# An antibody Fv against a CooT family nickel-binding protein

The surface covered by this Fv, on a CooT family nickel-binding protein from Chloroflexota, was mostly β-strand, with exposed leucines and isoleucines lying among acidic side chains. All structures and binding effects here are model predictions, and experiments might show otherwise.

Target: MCIATVYVDEAGRMERVMQDVISVESENYGILLTTILGEEKLLEGKIKDIDFLKHSVIVEKDTSNK

Starting Fv: VH: QVQLVQSGAEVKKPGSSVKVSCKASGGIYRSKFFSWVRQAPGQGLEWMGWIHPTLGITNYAQKFQGRVIITADESSNTAYMELNSLKSEDTAVYYCAKGVFYVSSYSDSDSSGAFAIWGQGTMVTVSS VL: DIVLTQTPLSLPVSLGDQASISCRSSQSLLYSDGDNYLHWYLQKPGQSPKLLIYKASNRASGVPDRFSGSGSGTDFTLKISRVEAEDLGVYFCSQTLEFMITTFGAGTKLELK

This is the structural model for those sequences.
């Protein structure tokens, strides 16, 4: 079972939003995360980067709306 | 609003099986997990197991391992709990339950493991 | 196996009283993310349980602010500042620490004197 840490990149600022993530699923307008505890979170954004060596996923928030 | 609607009450003989359905409807922020909890008359709540239909995984309470089968049909948003080799002590109300989640800011807290939504319950009576 | 012990098992009250219900866990429910995976439910006679508090202290949607949860690790408390008739029933704590493997306390019946 692969466990990842998920970060959000908002205009160059990186923030850890979830630890111990076992599933990352694309949804209509976001990324659904599931943890080893079974907790679920839907993040608005797109996957920017995946680093298999660091077990990290970076999600980029859409900042184009004003 | 999210709703869980269960199949109707059943009367069964010892040694037989029962299969209870639970259909989810409404809302778009339902947890993917379906959980099953039972309650014998005058007793407390007893967790039986869950299914995550998309990941295709289940987890069962040790007490029910080997007797319970939880399945799901994603296309109909329906989960099923089958309990085999029924005994009189299996007489209980069987509930399905699930959490909710919201599109959250990156600092907000929620919990899909807390059962925010419960079905109406299905009474299963096991008697000869 | 995580065991939850609720006290008292029966709590007679008058309307308007403050009520306090305890849940003690055989193991810490504090996870490394800083959250306690302990939840509270109310079951009224003939009804399905309803979620009151999740992760020890967070009120579920639609739950009045007279309900509050506190505690961390192994000791947790649910308080009702002013008991109303609609609050009568059986209160259960539960835990979901290990991949949603769920345990419930035996319940506390809140009833009129």
């Amino acid at each position: 079972m692969c466990i990842a840490t998920v970060y959000v990149d908002e205009a160059g600022r990186m923030e850890r939003v979830m630890q111990d993530v076992i599933s990352v699923e694309s949804e209509n307008y976001g990324i659904l995360l599931t943890t080893i505890l079974g907790e679920e979170k839907l993040l608005e954004g797109k996957i920017k980067d995946i680093d298999f060596l660091k077990h990290s996923v970076i999600v980029e928030k859409d900042t184009s709306n004003k | 609003q999210v709703q869980l609607v269960q199949s109707g009450a059943e009367v069964k003989k010892p040694g037989s099986s029962v299969k209870v359905s639970c259909k989810a409807s409404g809302g778009i922020y339902r947890s993917k997990f379906f959980s099953w909890v039972r309650q014998a008359p005058g007793q407390g709540l007893e967790w039986m197991g869950w299914i995550h239909p998309t990941l295709g995984i289940t987890n069962y309470a040790q007490k029910f391992q080997g007797r319970v089968i939880i399945t799901a049909d994603e296309s109909s948003n329906t989960a099923y709990m089958e309990l085999n080799s029924l005994k009189s002590e299996d007489t209980a109300v069987y509930y399905c339950a699930k959490g909710v989640f919201y599109v959250s800011s990156y600092s907000d807290s929620d919990s899909s493991g807390a059962f925010a939504i419960w079905g109406q319950g299905t009474m299963v009576t096991v008697s000869s | 196996d995580i065991v939850l012990t609720q006290t008292p098992l029966s709590l007679p009250v008058s309307l308007g009283d403050q009520a306090s219900i305890s849940c003690r866990s055989s193991q810490s429910l504090l996870y490394s993310d800083g959250d306690n995976y302990l939840h509270w439910y109310l079951q009224k006679p003939g009804q399905s349980p309803k979620l009151l508090i999740y992760k020890a202290s967070n009120r579920a949607s639609g739950v009045p602010d007279r309900f509050s949860g506190s505690g961390s690790g192994t000791d947790f408390t649910l308080k009702i500042s002013r008991v109303e008739a609609e609050d009568l029933g059986v209160y259960f704590c539960s835990q979901t620490l290990e991949f949603m493997i769920t345990t419930f306390g035996a319940g506390t019946k809140l009833e009129l004197k």

Numbering runs sequentially along each chain, without an antibody scheme. Initially, heavy-chain CDR-H1 and CDR-H3 converged on target Glu40 and Leu42, while the light chain gathered around the loop bearing target Leu37. Each mutant was made from the best design so far, the template.

## Mutant 1

Heavy-chain L55R and Y102K were combined with light-chain F99L. Leu55 had rested on target Ser23, Tyr102 had grazed target Leu42, and Phe99 had covered target Ile22 and Ile36 to Gly38. When these mutations entered the template, predicted binding declined, and they were dropped. No reliable pose emerged, leaving lost aromatic packing only a possible cause.

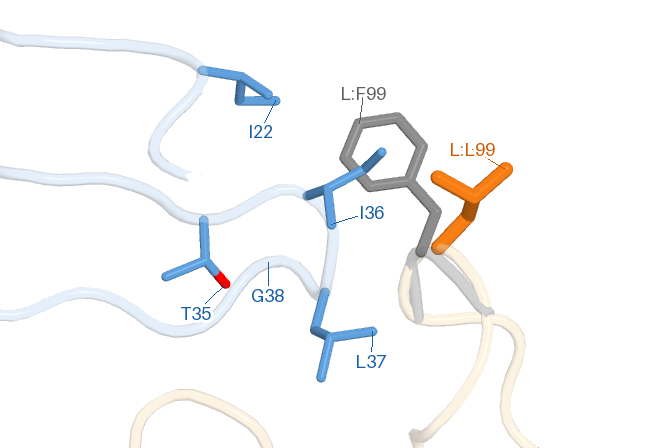
Light-chain F99L near target Ile22, Ile36 and Leu37, with the old side chain gray, the new one orange and target residues blue. Here and below, any dashes link polar atoms that lie close in one sampled model; some don't hold up in repeat predictions, and the text doesn't count them.

## Mutant 2

Heavy-chain H52R and S112Q came with light-chain F99V. His52 had brushed target Glu25 and Thr34, Ser112 had hydrogen-bonded to target Gly38 and Glu40, and Phe99 had covered the target's Leu37 loop. The prediction was unfavorable, and the template stayed. The complex could not be modelled with confidence, so the cause remained open.

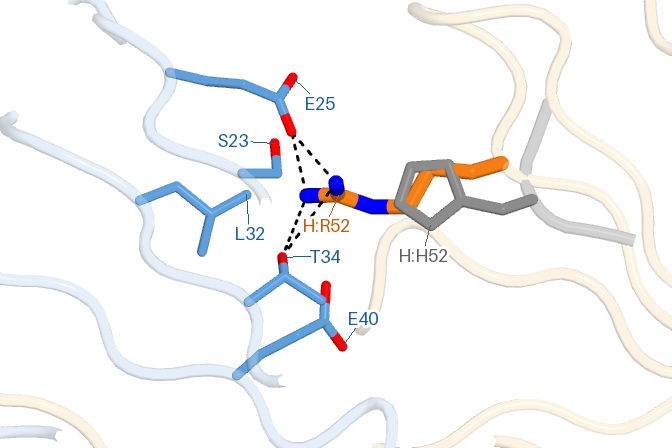
Heavy-chain H52R near target Glu25 and Thr34.

## Mutant 3

Heavy-chain S109Y replaced a serine with no steady partner, and light-chain D33N an aspartate lying against target Gln19. The pair seemed to do little for predicted binding and was not kept. Tyr109 made a backbone hydrogen bond with target Leu42, and heavy-chain Asp108 reached target Lys61. However, heavy-chain Val103 and Ser111 lost contacts, so gains and losses may have cancelled.

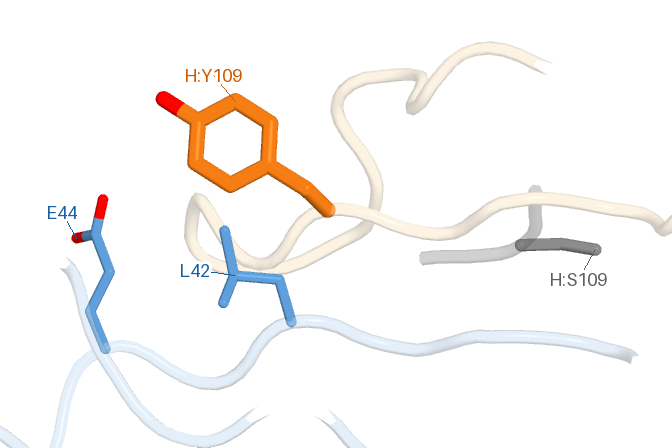
Heavy-chain S109Y near target Leu42 and Glu44, with the old binder laid onto the new pose.

## Mutant 4

Heavy-chain S112Y replaced the serine bonded to target Gly38 and Glu40, while light-chain T96A and L97M altered residues skimming target Leu37. Once mutated, the Fv was predicted to bind far more loosely, so the template stood. There was no dependable pose, though tyrosine may have been too bulky for the serine's place.

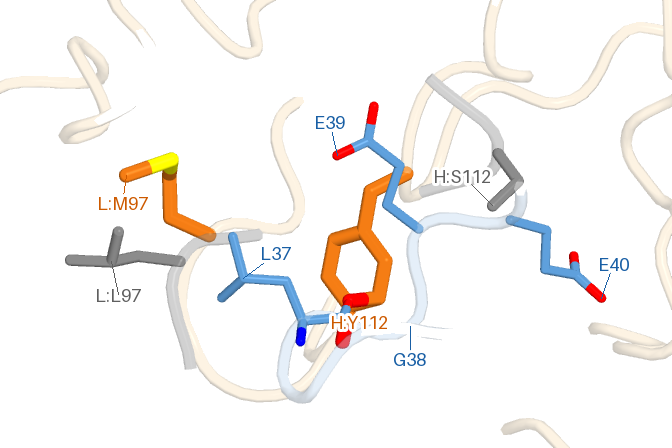
Heavy-chain S112Y and light-chain L97M beside target Leu37 to Glu40.

## Mutant 5

Heavy-chain K32R and L55F accompanied light-chain S32E. Lys32 had formed a salt bridge with target Glu27, Leu55 had touched target Ser23, and Ser32 had hydrogen-bonded to target Gln19. For this Fv, the set greatly hindered predicted binding and was discarded. Without a trustworthy structure, repulsion between the new glutamate and the acidic target was only a guess.

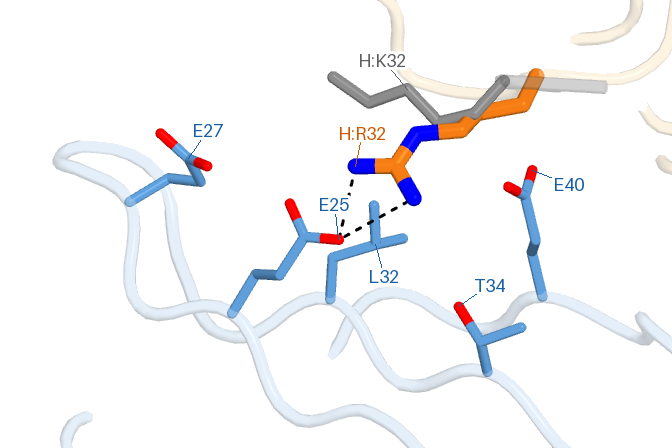
Heavy-chain K32R near target Glu25, Glu27 and Leu32.

## Mutant 6

The heavy chain received K32R, D110Y and S111N. Lys32 had paired with target Glu27, Asp110 had grazed target Glu39 and Glu40, and Ser111 had hydrogen-bonded to target Glu39. When these were introduced, predicted binding improved, and the mutant became the template.

Arg32 bridged both target Glu25 and Glu27, as its broad guanidinium group allows. Tyr110 lay against target Met18 and Lys41, and heavy-chain Asn111 and Ser109 paired backbone to backbone with target Glu40 and Leu42. Strand-like pairing and better charge complementarity probably contributed, though no mutation was isolated.

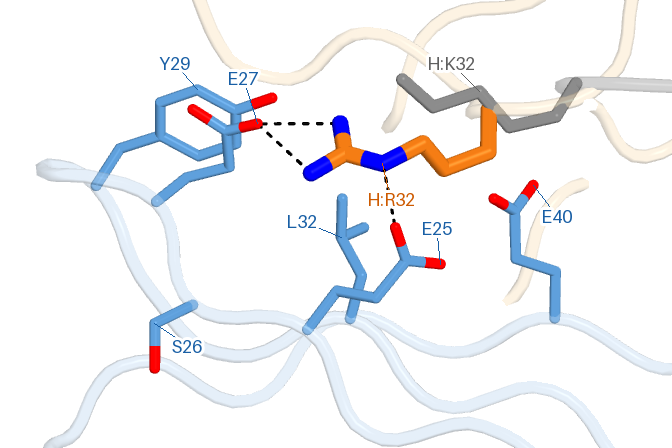
Heavy-chain K32R beside target Glu25, Glu27 and Glu40.

## Mutant 7

Heavy-chain R32K and Y110S replaced the arginine spanning target Glu25 and Glu27 and the tyrosine on target Met18 and Lys41. The computed verdict was detrimental, and the template was retained. Lysine kept Glu27 but missed Glu25, while serine merely brushed target Glu40. Either loss could have explained the decline.

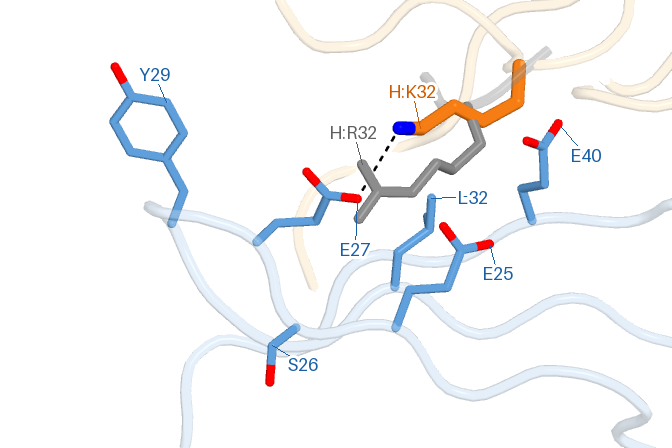
Heavy-chain R32K beside target Glu25 and Glu27.

## Mutant 8

The heavy-chain mutations were F33G, T54S and Y110H. Phe33 had covered target Thr34, Gly38 and Glu40, Thr54 had hydrogen-bonded to target Glu25, and Tyr110 had met target Met18 and Lys41. These changes seemed to hurt predicted binding badly and were rejected. No convincing pose was found, but removing the central Phe33 ring plausibly left a cavity.

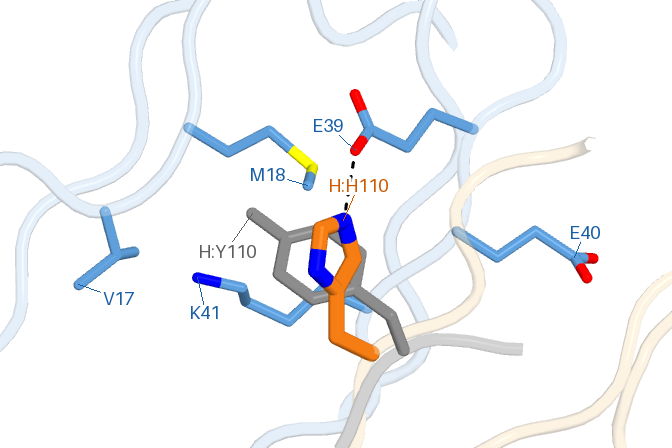
Heavy-chain Y110H near target Met18 and Lys41.

## Mutant 9

Heavy-chain R32Y and S109N replaced the arginine between target Glu25 and Glu27 and the serine alongside target Lys41 and Leu42. With both in place, the Fv was expected to bind much more weakly, and the template stayed. The pose was uncertain, although neutral tyrosine could not have supplied arginine's salt bridges.

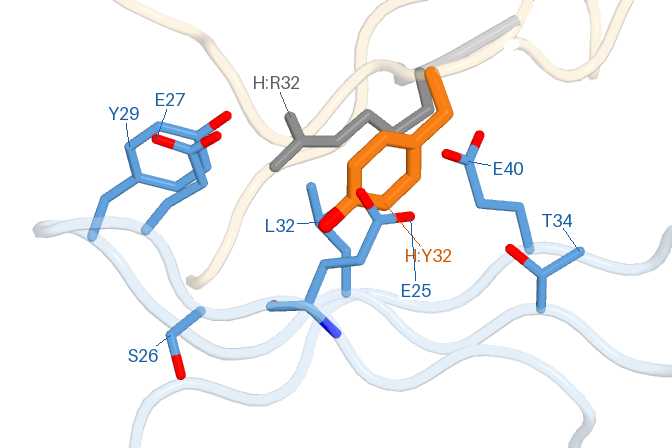
Heavy-chain R32Y near target Glu25 and Glu27, with the mutant laid onto the earlier pose.

## Mutant 10

Heavy-chain S109Y and light-chain D33N returned. In this template Ser109 already paired with the backbone of target Leu42, and Asp33 had no steady contact. For this Fv, the pair helped predicted binding and was carried forward.

Tyr109 kept the backbone bond and added packing against target Leu42, while Asn33 only grazed target Gln19. The same pair had been neutral in mutant 3, suggesting that its value depended on the mutations acquired since, perhaps because they had seated CDR-H3 along the strand.

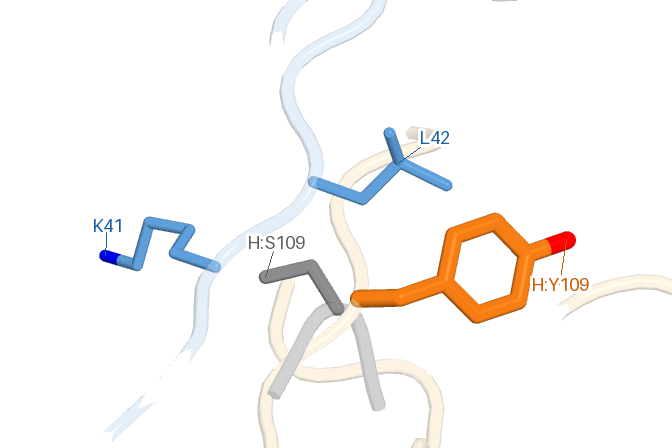
Heavy-chain S109Y beside target Lys41 and Leu42.

## Mutant 11

Heavy-chain L55R replaced the leucine on target Ser23. Light-chain Y31F altered a tyrosine that had hydrogen-bonded to target Asp20 and leaned on target Leu37. When both were introduced, modelled binding declined, and neither was kept. Arg55 hydrogen-bonded to Ser23, but Phe31 held no steady contact, and light-chain Ser32 lost target Gln19. The tyrosine hydroxyl may have anchored this loop.

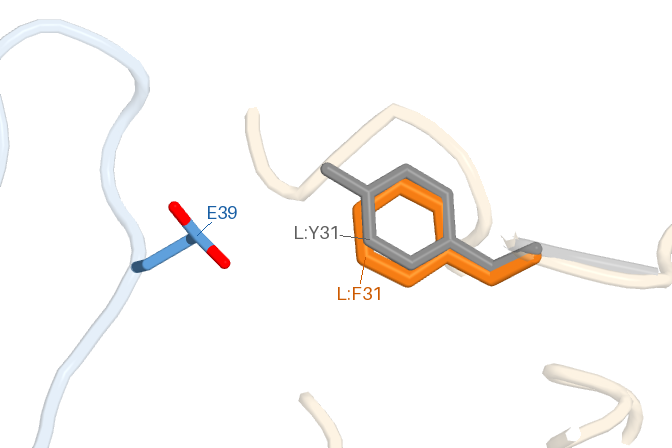
Light-chain Y31F near target Glu39, with the old binder laid onto the new pose.

## Mutant 12

Light-chain Y31L and E98M replaced that same tyrosine and a glutamate with no steady partner. The mutant was computed to be worse, leaving the template unchanged. Neither new residue engaged the target, and light-chain Ser32 and Tyr37 let go of target Gln19 and Leu37, respectively. Hydrophobicity alone apparently could not substitute for tyrosine.

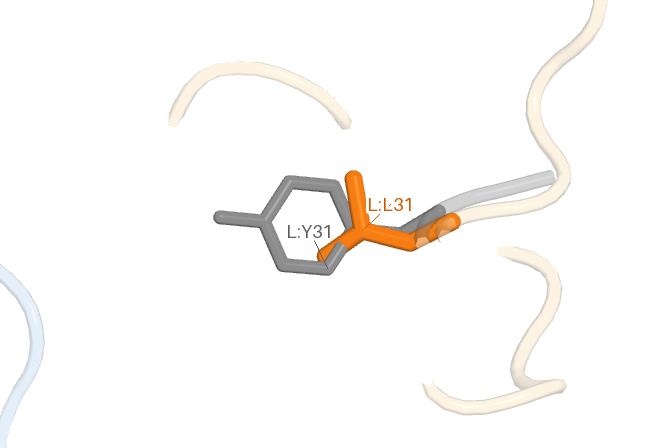
Light-chain Y31L, with the old binder laid onto the new pose and no target residue close enough to draw.

## Mutant 13

Heavy-chain Y110F and G113L joined light-chain Y31I. By now Tyr110 hydrogen-bonded to target Glu39, Gly113 skimmed target Gly38, and Tyr31 still held target Asp20 and Leu37. The combination seemed very damaging in the prediction and was dropped. Both tyrosines' hydrogen bonds vanished, Leu113 made only glancing contacts, and light-chain Tyr37 lost its packing. The losses probably added up.

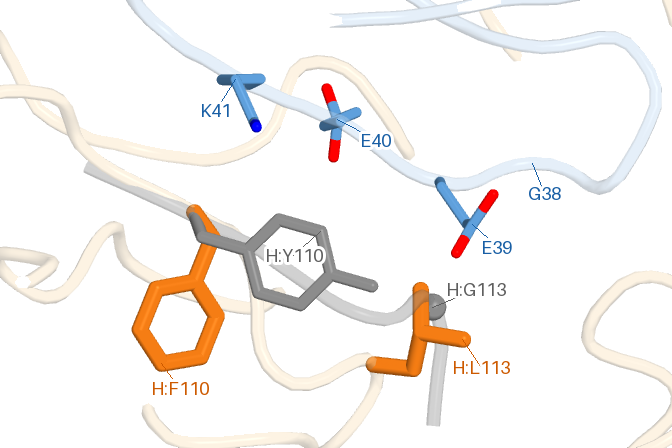
Heavy-chain Y110F and G113L beside target Gly38 to Lys41.

## Mutant 14

Heavy-chain G113T and light-chain Y31K changed the glycine near target Gly38 and the tyrosine on target Asp20 and Leu37. Once they were made, predicted binding was far looser, and the template stood. The pose shifted, and neither new residue found a steady partner, despite lysine's charge being complementary to Asp20. Crowding at the former glycine may have compounded the loss of tyrosine.

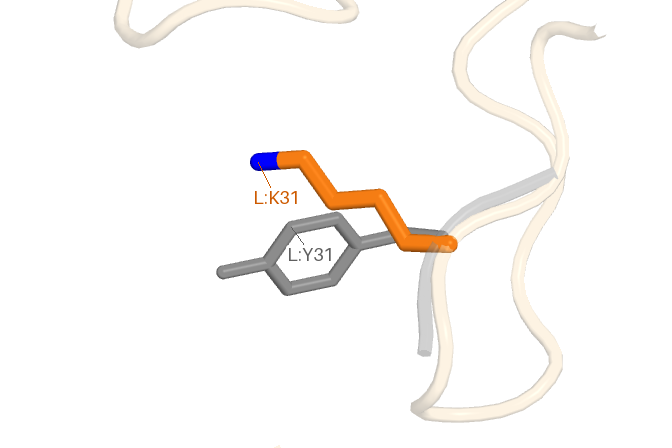
Light-chain Y31K, with the old binder laid onto the new pose and no target residue near enough to show.

## Mutant 15

Heavy-chain V100S and Y102E changed residues without steady target contacts, and light-chain L97V one that brushed target Leu37. For this Fv, the set helped predicted binding and gave a new template. The new residues engaged the target no more than the old, although heavy-chain Asp108 gained a hydrogen bond to the backbone of target Glu44. The contacts did not clearly explain the gain.

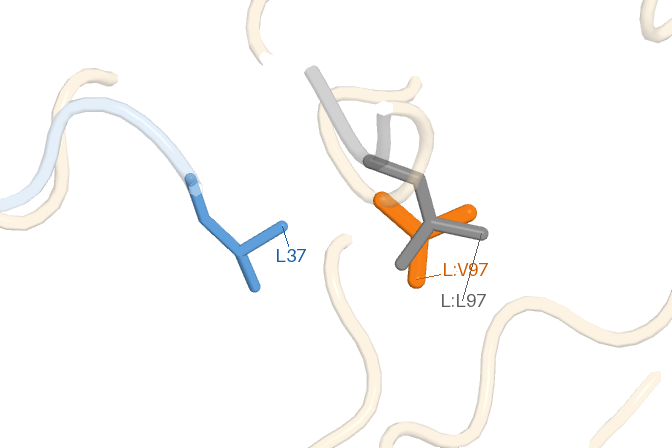
Light-chain L97V near target Leu37.

## Mutant 16

The heavy chain received S31D, S112A and G113R. Ser31 had hydrogen-bonded to target Glu40, while Ser112 and Gly113 had grazed target Glu39 and Gly38. When these went in, predicted binding fell sharply, and the template was kept. Arg113 pressed against Gly38, Asp31 sat close to the like-charged Glu40, and heavy-chain Asp108 lost its bond to target Glu44. Repulsion and crowding were both plausible causes.

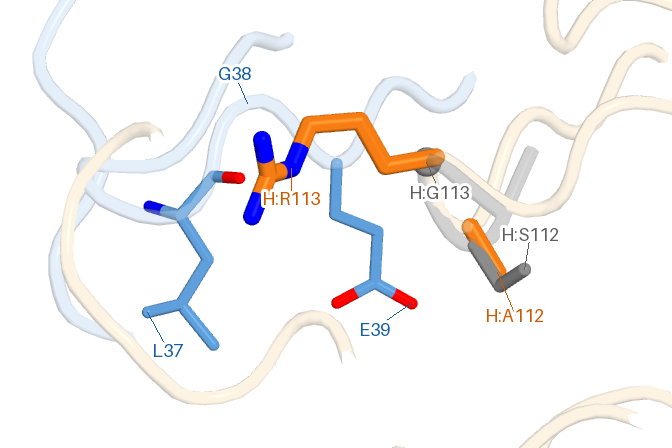
Heavy-chain G113R and S112A near target Leu37, Gly38 and Glu39.

## The final design and what the target wants

Mutant 15 was the best design, predicted to bind far better than the starting Fv, with moderate confidence in its modelled interface. It carried heavy-chain K32R, V100S, Y102E, S109Y, D110Y and S111N, and light-chain D33N and L97V.

Final Fv: VH: QVQLVQSGAEVKKPGSSVKVSCKASGGIYRSRFFSWVRQAPGQGLEWMGWIHPTLGITNYAQKFQGRVIITADESSNTAYMELNSLKSEDTAVYYCAKGSFEVSSYSDYYNSGAFAIWGQGTMVTVSS VL: DIVLTQTPLSLPVSLGDQASISCRSSQSLLYSNGDNYLHWYLQKPGQSPKLLIYKASNRASGVPDRFSGSGSGTDFTLKISRVEAEDLGVYFCSQTVEFMITTFGAGTKLELK

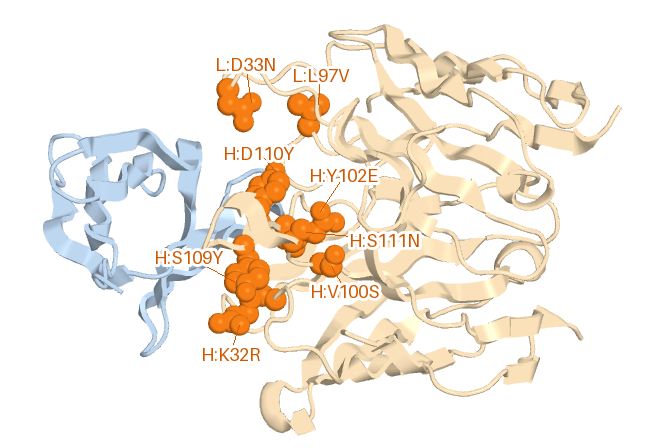
The final complex, with the target pale blue, the binder pale orange and side chains that differ from the start as orange spheres.

The predictions favored a CDR-H3 running along the target strand from Glu39 to Glu44. Heavy-chain Tyr109 and Asn111 supplied backbone pairing, Tyr110 a hydrogen bond to target Glu39, and Asp108 a salt bridge to target Lys61. Elsewhere on the heavy chain, they favored arginine at 32 between target Glu25 and Glu27, a small neutral donor at 31 for target Glu40, and aromatic rings at 33 and 101 over target Thr34, Leu32 and Leu42. On the light chain, they favored Tyr31 for target Asp20 and Leu37, Lys55 opposite target Glu39, and Phe99 against target Ile36.

They argued against adding acid beside target Glu40, enlarging heavy-chain Ser112 or Gly113, and replacing light-chain Tyr31 or Phe99. Since every mutant combined several mutations, these preferences for individual positions remained inferences.